Client: The target is the competence protein TfoX from Paenibacillaceae, possibly a single domain of it: MLMKKTMGLKNIGAKTEPWLREVGVNGYNDLNRIGSVETYRRLKSMYPDKINLLALYALEAALWNIHWLELAPDVKEQLKHEAQAALANTHNSPD

The starting nanobody is: QVQLQESGGGLVQAGGSLRLSCAASGNIFSIDNMGWYRQAPGKEREFVAAIFGYGRIIYADSVKGRFTISRDNAKNTVYLQMNSLKPEDTAVYYCASLNLKYWGQGTQVTVSS

Co-folded model of the target and the binder:
Amino acid sequence: MLMKKTMGLKNIGAKTEPWLREVGVNGYNDLNRIGSVETYRRLKSMYPDKINLLALYALEAALWNIHWLELAPDVKEQLKHEAQAALANTHNSPD
Amino acid sequence: QVQLQESGGGLVQAGGSLRLSCAASGNIFSIDNMGWYRQAPGKEREFVAAIFGYGRIIYADSVKGRFTISRDNAKNTVYLQMNSLKPEDTAVYYCASLNLKYWGQGTQVTVSS
Repeated sequence: MLMKKTMGLKNIGAKTEPWLREVGVNGYNDLNRIGSVETYRRLKSMYPDKINLLALYALEAALWNIHWLELAPDVKEQLKHEAQAALANTHNSPD
Repeated sequence: QVQLQESGGGLVQAGGSLRLSCAASGNIFSIDNMGWYRQAPGKEREFVAAIFGYGRIIYADSVKGRFTISRDNAKNTVYLQMNSLKPEDTAVYYCASLNLKYWGQGTQVTVSS
């Protein structure tokens, strides 16, 4: 019956779904293939004043299909470190 | 529904190894992403390791370098290889889907000094 897929991603609301489509995420399979950290990096690059670490945790928790508060502290810390590295690598380094 | 069954627990001396197995049956298409959790006496259940259908793997800091999660998709089985075991690894170990909907009954791991 549903001809046009909603993303159906836990923790992801109607405000954020258009932004995800803009960065190439149209559903779970795209998010899983691209990953939460790279998706966060793309979103942060496009909307730096609107995207914070909560978005990163929400994206990873969506992959787990749990509420983001249920992510273990060790998982959140690793995601934060990976995201910091990803943002640093996108800083202009043309070589 | 999905049934999860752990095996491989037991008593082992510190420094030893155990391999836990988690066999899944039923509607397994709903459980691409699996994990191990553990609960020690008097403590809350804690995350140990996770494996995603596309091969991403995550470990808790306390087990990195000592534990290895893997899966055999042909057998619908997830494994936890536990090496260099310590008394603080003593717990009931649970296999679960990462959405926390399906849980096994648990298998006891006891590490003596």

Consultant: Every structure here is computed, and every verdict on binding comes from a prediction about the interface rather than a measurement.

Client: Numbering sequentially along each chain, what happens with L to I at position 100 of the binder, in CDR3?

Consultant: This candidate is predicted to bind more weakly. L100 rests against the target's I66, whereas the isoleucine version has no reliable placement. Isoleucine is equally hydrophobic but branches nearer the backbone, so shape may matter here. The starting design remains the baseline.

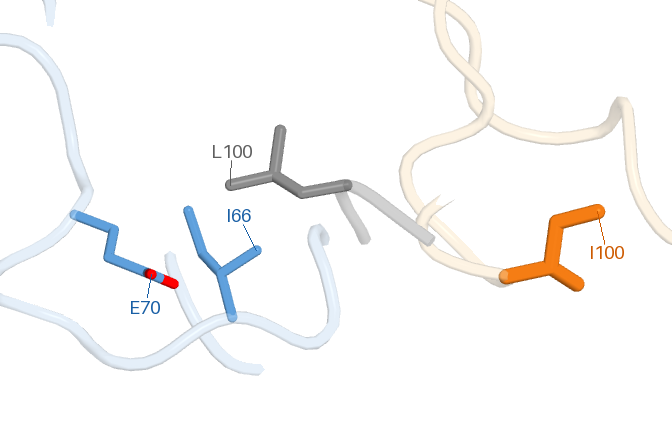
L to I at position 100 near target I66 and E70, overlaid on the earlier pose, with the old side chain gray, the new one orange and target residues blue. In every panel, a dashed line is a polar contact in that particular model; the description keeps to bonds found in a majority of the models.

Client: What about A to L at position 50 in CDR2, with N to Y at position 99 in CDR3?

Consultant: The pair comes out far ahead in the prediction and becomes the baseline. Position 50 lies against the target's W64 with either side chain. N99 has a backbone hydrogen bond with W64 and leans on target N65; Y99 instead bonds to N65 through the backbone and lays its ring against target Y28. Elsewhere, binder N33 gains a hydrogen bond to target N32, although binder F52 leaves W64 and binder K101 approaches the similarly charged target K10. The new aromatic contact is a plausible benefit, but neither substitution can be credited alone.

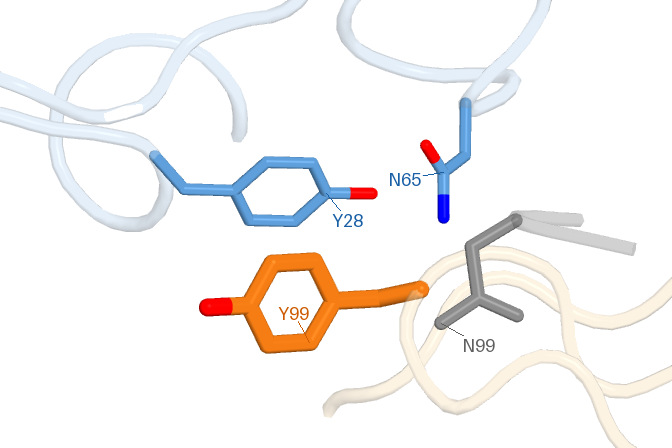
N to Y at position 99 beside target Y28 and N65, with the old binder overlaid on the new pose.

Client: And F to L at position 52 in CDR2, with Y to P at position 99?

Consultant: Predicted binding is much weaker, with no dependable pose, so the baseline stands. F52 meets the target's L63, and Y99 meets its Y28 and N65. Both rings disappear, and proline also restricts the backbone and lacks an amide hydrogen to donate. Either substitution could be responsible.

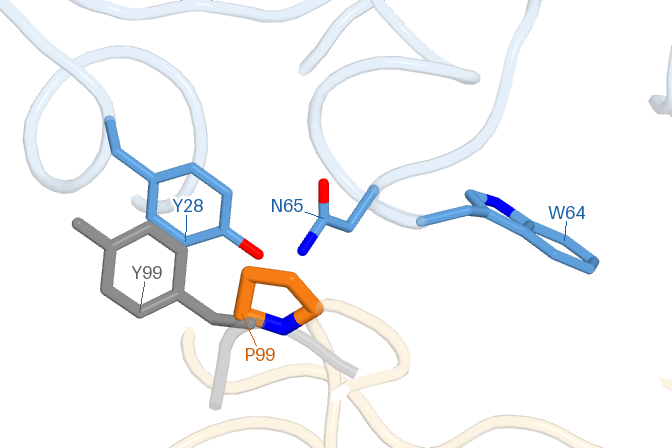
Y to P at position 99, overlaid on the earlier pose near target Y28, W64 and N65.

Client: How does Y to H at position 54, in CDR2, fare?

Consultant: It is predicted to bind more tightly, and H54 is carried forward. The tyrosine lies against target N32 and R33, while the smaller histidine only grazes N32. Other contacts shift: binder D32 hydrogen-bonds to target Y28, binder R56 adds a salt bridge to target E82, and binder L98 reaches target L63. Meanwhile binder N33 loses its bonds to Y28 and the L63 backbone, and F52 leaves L63. The gain may come from how the whole binder settles, since position 54 itself touches less.

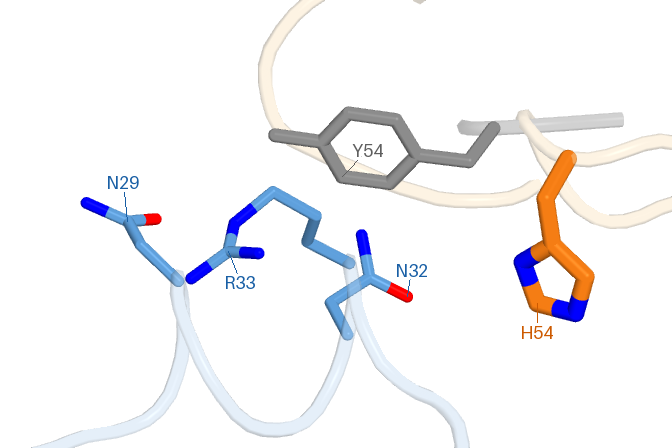
Y to H at position 54 with target N29, N32 and R33.

Client: What does K to D at position 101, in CDR3, do?

Consultant: It falls far behind in the prediction and is dropped. In the current baseline, K101 hydrogen-bonds to the backbone of target W64 and lies along target N65. With aspartate, no trustworthy complex emerges. A short, negative side chain presumably cannot replace lysine's reach or donate a hydrogen bond to a backbone carbonyl.

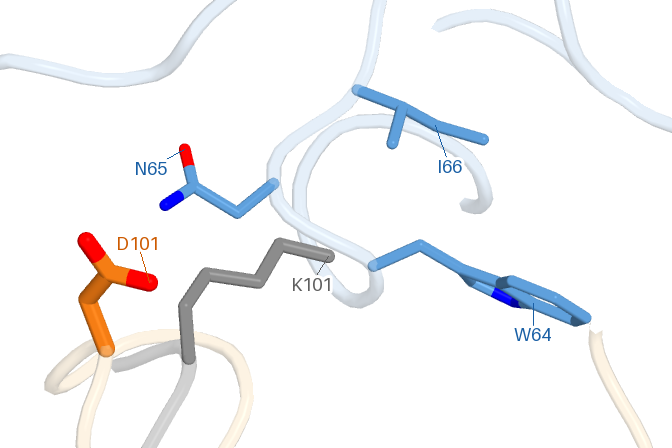
K to D at position 101 with target W64, N65 and I66.

Client: Suppose we take D to A at position 32 in CDR1, with Y to Q at position 59 in CDR2?

Consultant: That candidate is predicted to bind much more weakly, and its placement is uncertain. Alanine cannot make the side-chain hydrogen bonds available to binder D32, which bonds to target Y28. Y59 has no consistent target contact, though it might support the binder's own structure. The two effects cannot be separated, and neither substitution is kept.

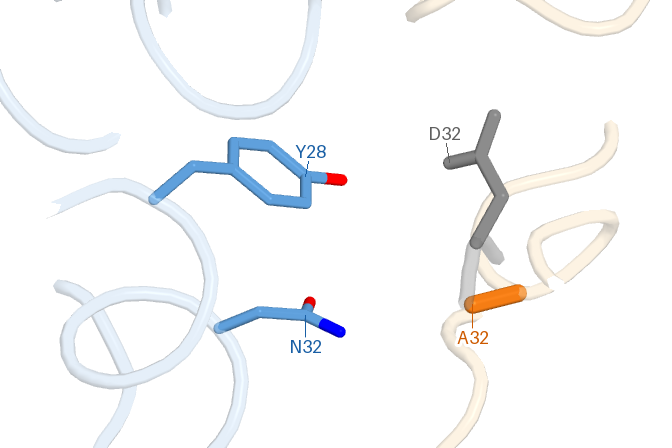
D to A at binder position 32 with target Y28 and N32.

Client: How about R to S at position 56 in CDR2, with L to M at position 98 in CDR3?

Consultant: The prediction puts this far behind the baseline, without a settled pose. R56 forms salt bridges with the target's E60 and E82, which a short, neutral serine cannot reproduce. L98 sits against target L63 and W64, where methionine would be hydrophobic but more flexible. The missing charge is a likely cost, although the pair does not isolate it.

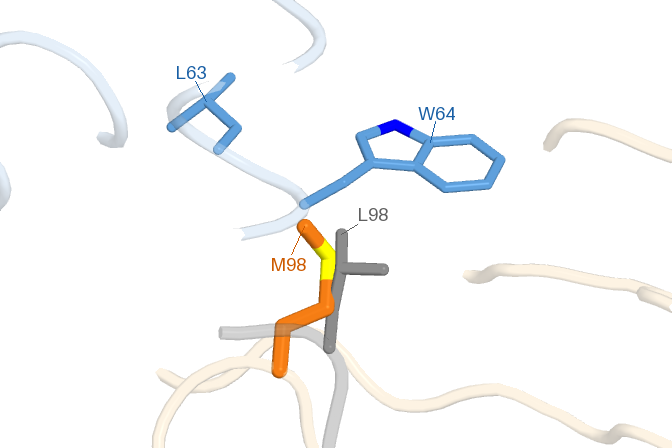
L to M at position 98, overlaid on the earlier pose beside target L63 and W64.

Client: What about N to V at position 33, in CDR1, on its own?

Consultant: Much weaker binding is predicted, so asparagine stays. Binder N33 hydrogen-bonds to target N32, and the valine version finds no convincing position on the target. Valine is similar in size but has no polar group, which suggests that filling the space is not enough.

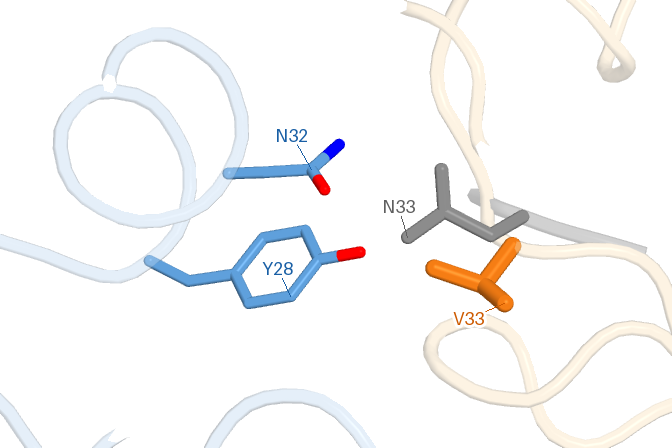
N to V at binder position 33, overlaid on the earlier pose near target Y28 and N32.

Client: And N to G at position 33?

Consultant: Glycine also comes out far behind in the prediction, with no reliable pose. It removes the side chain that bonds to target N32 and may loosen the loop. Since valine and glycine both lose, the shared cause is plausibly the missing amide. The baseline is unchanged.

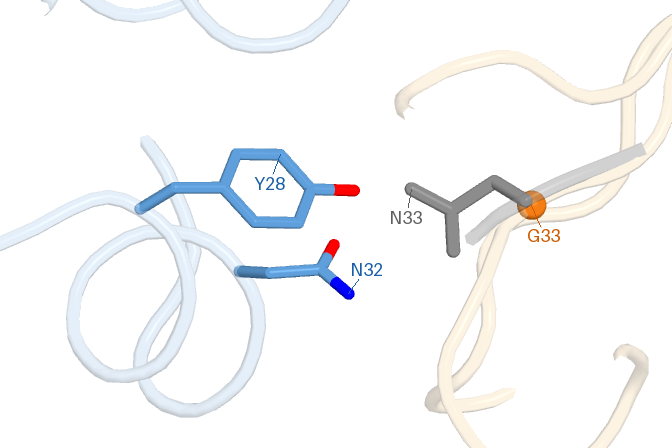
N to G at binder position 33, overlaid on the earlier pose near target Y28 and N32.

Client: What comes of Y to F at position 59, with K to T at position 101?

Consultant: Together they are predicted to bind far more weakly, and neither is adopted. The modelled arrangement is too uncertain to give new contacts. Position 59 loses only a hydroxyl and has no regular target partner, whereas threonine is probably too short for lysine's bond to the target's W64 backbone. That fits the aspartate result, without clearing phenylalanine.

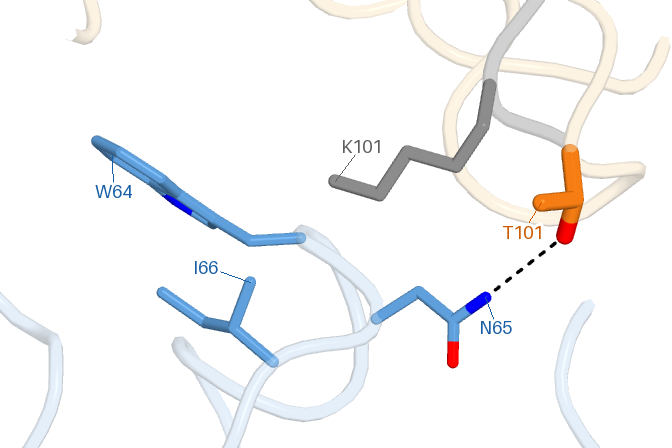
K to T at position 101 with target W64, N65 and I66.

Client: And N to G at position 33 combined with K to S at position 101?

Consultant: This lands far behind in the prediction, again without a credible pose, so the baseline holds. It replaces both the asparagine that bonds to target N32 and the lysine that bonds to target W64. Glycine alone already carries a large predicted penalty, so we learn little about serine.

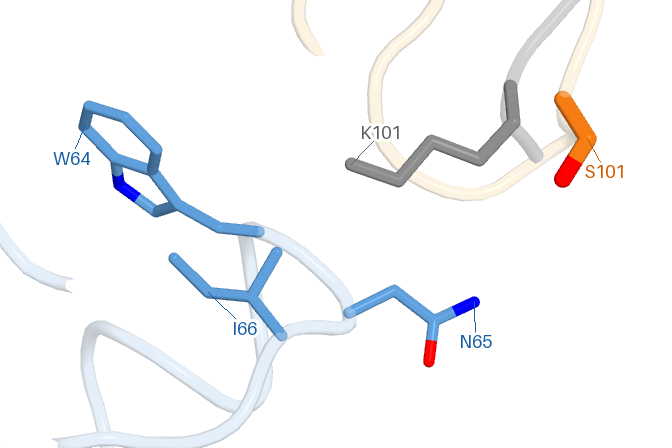
K to S at position 101, overlaid on the earlier pose near target W64, N65 and I66.

Client: What does R to L at position 56 do by itself?

Consultant: It is predicted to bind much more weakly and is set aside. No firm pose remains, and leucine has no charge to pair with target E60 and E82. This isolates position 56 and agrees with the serine candidate: the acidic patch appears to want a long, positive side chain.

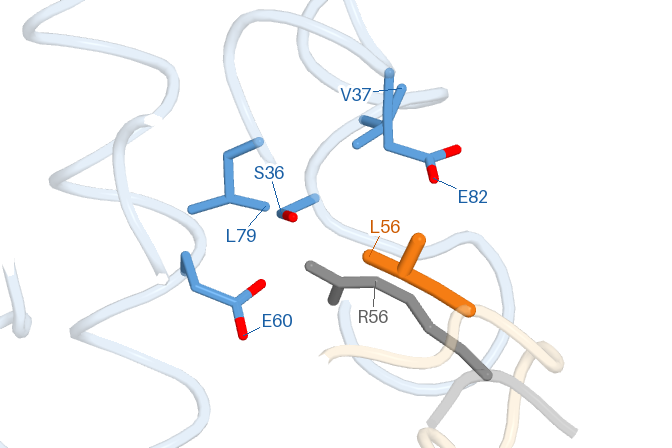
R to L at position 56 with target S36, V37, E60, L79 and E82.

Client: How about N to R at position 33, with L to V at position 50?

Consultant: The baseline stays, as this pair trails far behind in the prediction. Its docking is unresolved. Arginine can hydrogen-bond, but may be too long to take over asparagine's link to target N32. Valine shortens the side chain lying against target W64. Either could contribute.

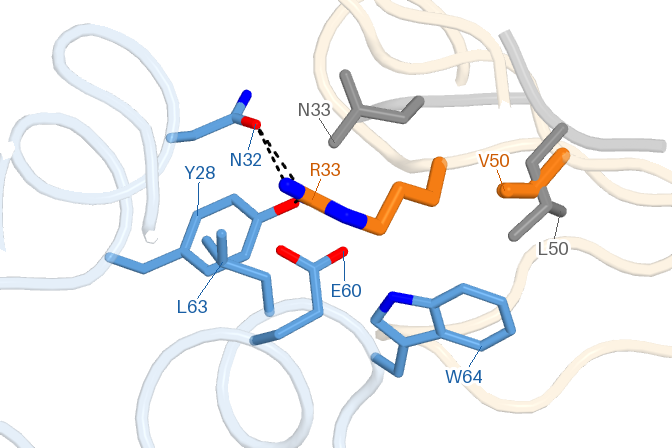
N to R at binder position 33 and L to V at position 50, with target Y28, N32, E60, L63 and W64.

Client: What happens with H to Y at position 54 and K to R at position 101?

Consultant: The candidate is predicted to bind far more weakly and is not kept. Y54 again lies against target N32 and R33, and much of the earlier pattern returns: binder N33 bonds to target Y28 and L63, while binder D32 loses Y28 and binder L98 loses L63. R101 still touches target N65, but lacks lysine's bond to the W64 backbone and sits near the positive target K10. Undoing the histidine probably explains some of the loss, and arginine may add to it despite preserving the charge.

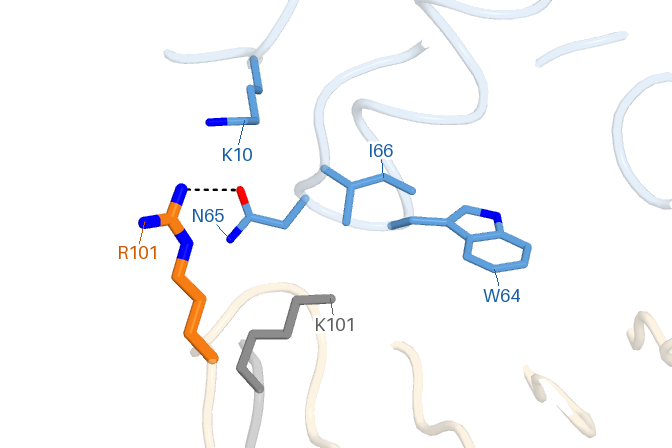
K to R at position 101 with target K10, W64, N65 and I66.

Client: And L to A at position 50, with Y to R at position 59?

Consultant: Tighter binding is predicted, making this the new baseline. A50 still touches target W64, and R59 just brushes target Q78, where tyrosine has no lasting contact. Binder F52 regains W64, binder I58 meets target V75, and binder I31 makes a backbone hydrogen bond to target Y28. The D32 bond to Y28 and the L98 contact with L63 are lost. Alanine may leave room for F52 to reach the tryptophan, but the credit belongs to the pair.

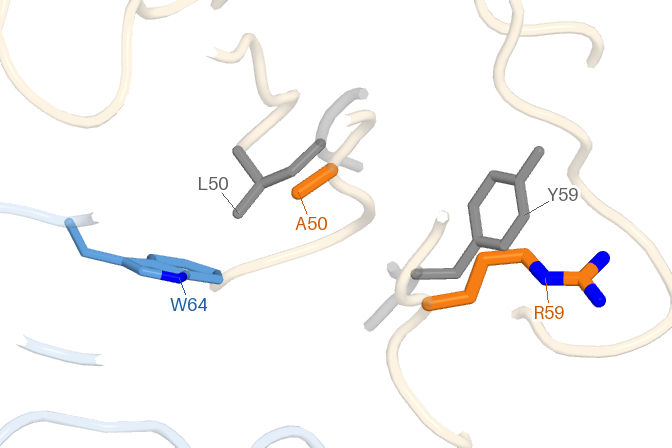
L to A at position 50 and Y to R at position 59, with target W64.

Client: What about A to L at position 50, with K to Q at position 101?

Consultant: That comes out far behind in the prediction, so A50 and K101 stay. L50 touches target W64, but binder F52 again loses it, and binder I31 loses its bond to target Y28. Q101 only skims target W64 and N65, without lysine's hydrogen bond. Crowding by leucine and the missing bond are both plausible costs, though leucine is tolerated in earlier baselines.

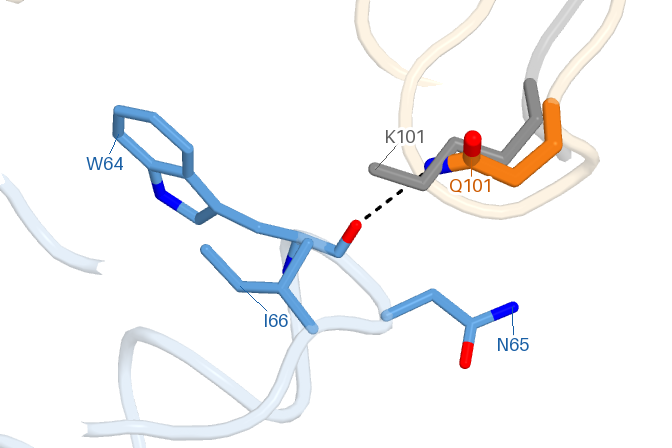
K to Q at position 101 with target W64, N65 and I66.

Client: And H to T at position 54, with L to V at position 98?

Consultant: This is predicted to bind more weakly, leaving the baseline in place. H54 grazes target N32, and T54 lightly touches both that residue and target R33. V98 meets target W64, as leucine does. Such similar contacts do not explain the loss.

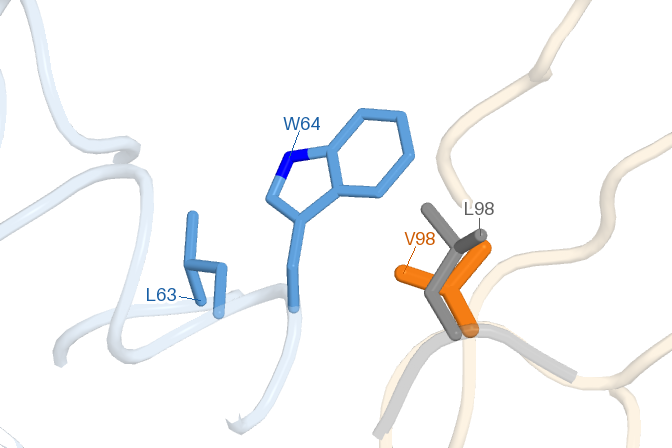
L to V at position 98 with target L63 and W64.

Client: Which design is best overall?

Consultant: The one carrying N to Y at position 99, Y to H at position 54 and Y to R at position 59, with position 50 back at alanine. It is predicted to bind far more tightly than the starting design, and its modelled interface is confident.

Its sequence is: QVQLQESGGGLVQAGGSLRLSCAASGNIFSIDNMGWYRQAPGKEREFVAAIFGHGRIIRADSVKGRFTISRDNAKNTVYLQMNSLKPEDTAVYYCASLYLKYWGQGTQVTVSS

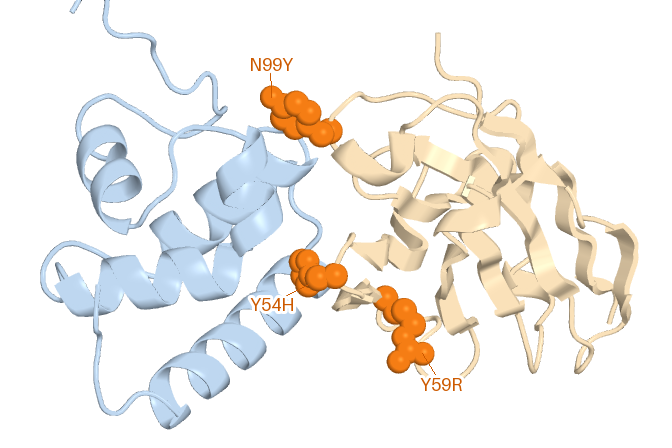
The whole final complex, with the target pale blue, the binder pale orange and side chains that differ from the start as orange spheres.

Client: So what does this target want from a binder?

Consultant: The predictions favor a hydrophobic cradle around the target's W64, made of binder F47, A50, F52 and L98. Beside it, they favor an aromatic Y99 against target Y28 and N65, and K101 bonding to the W64 backbone. Binder R56 supplies the positive charge for target E60 and E82, and binder N33 a compact amide for target N32. Binder I57 and I58 extend the interface toward target Q78 and V75. Histidine is preferred to tyrosine at position 54, while the support for A50 and R59 comes only as a pair.

The clearest things to avoid are valine or glycine at binder position 33, leucine at 56 and aspartate at 101. Every other replacement at those positions also comes out behind in the prediction, though always alongside a second substitution. Even isoleucine for leucine at position 100 loses in the starting design, so similar chemistry is no assurance of a similar predicted fit.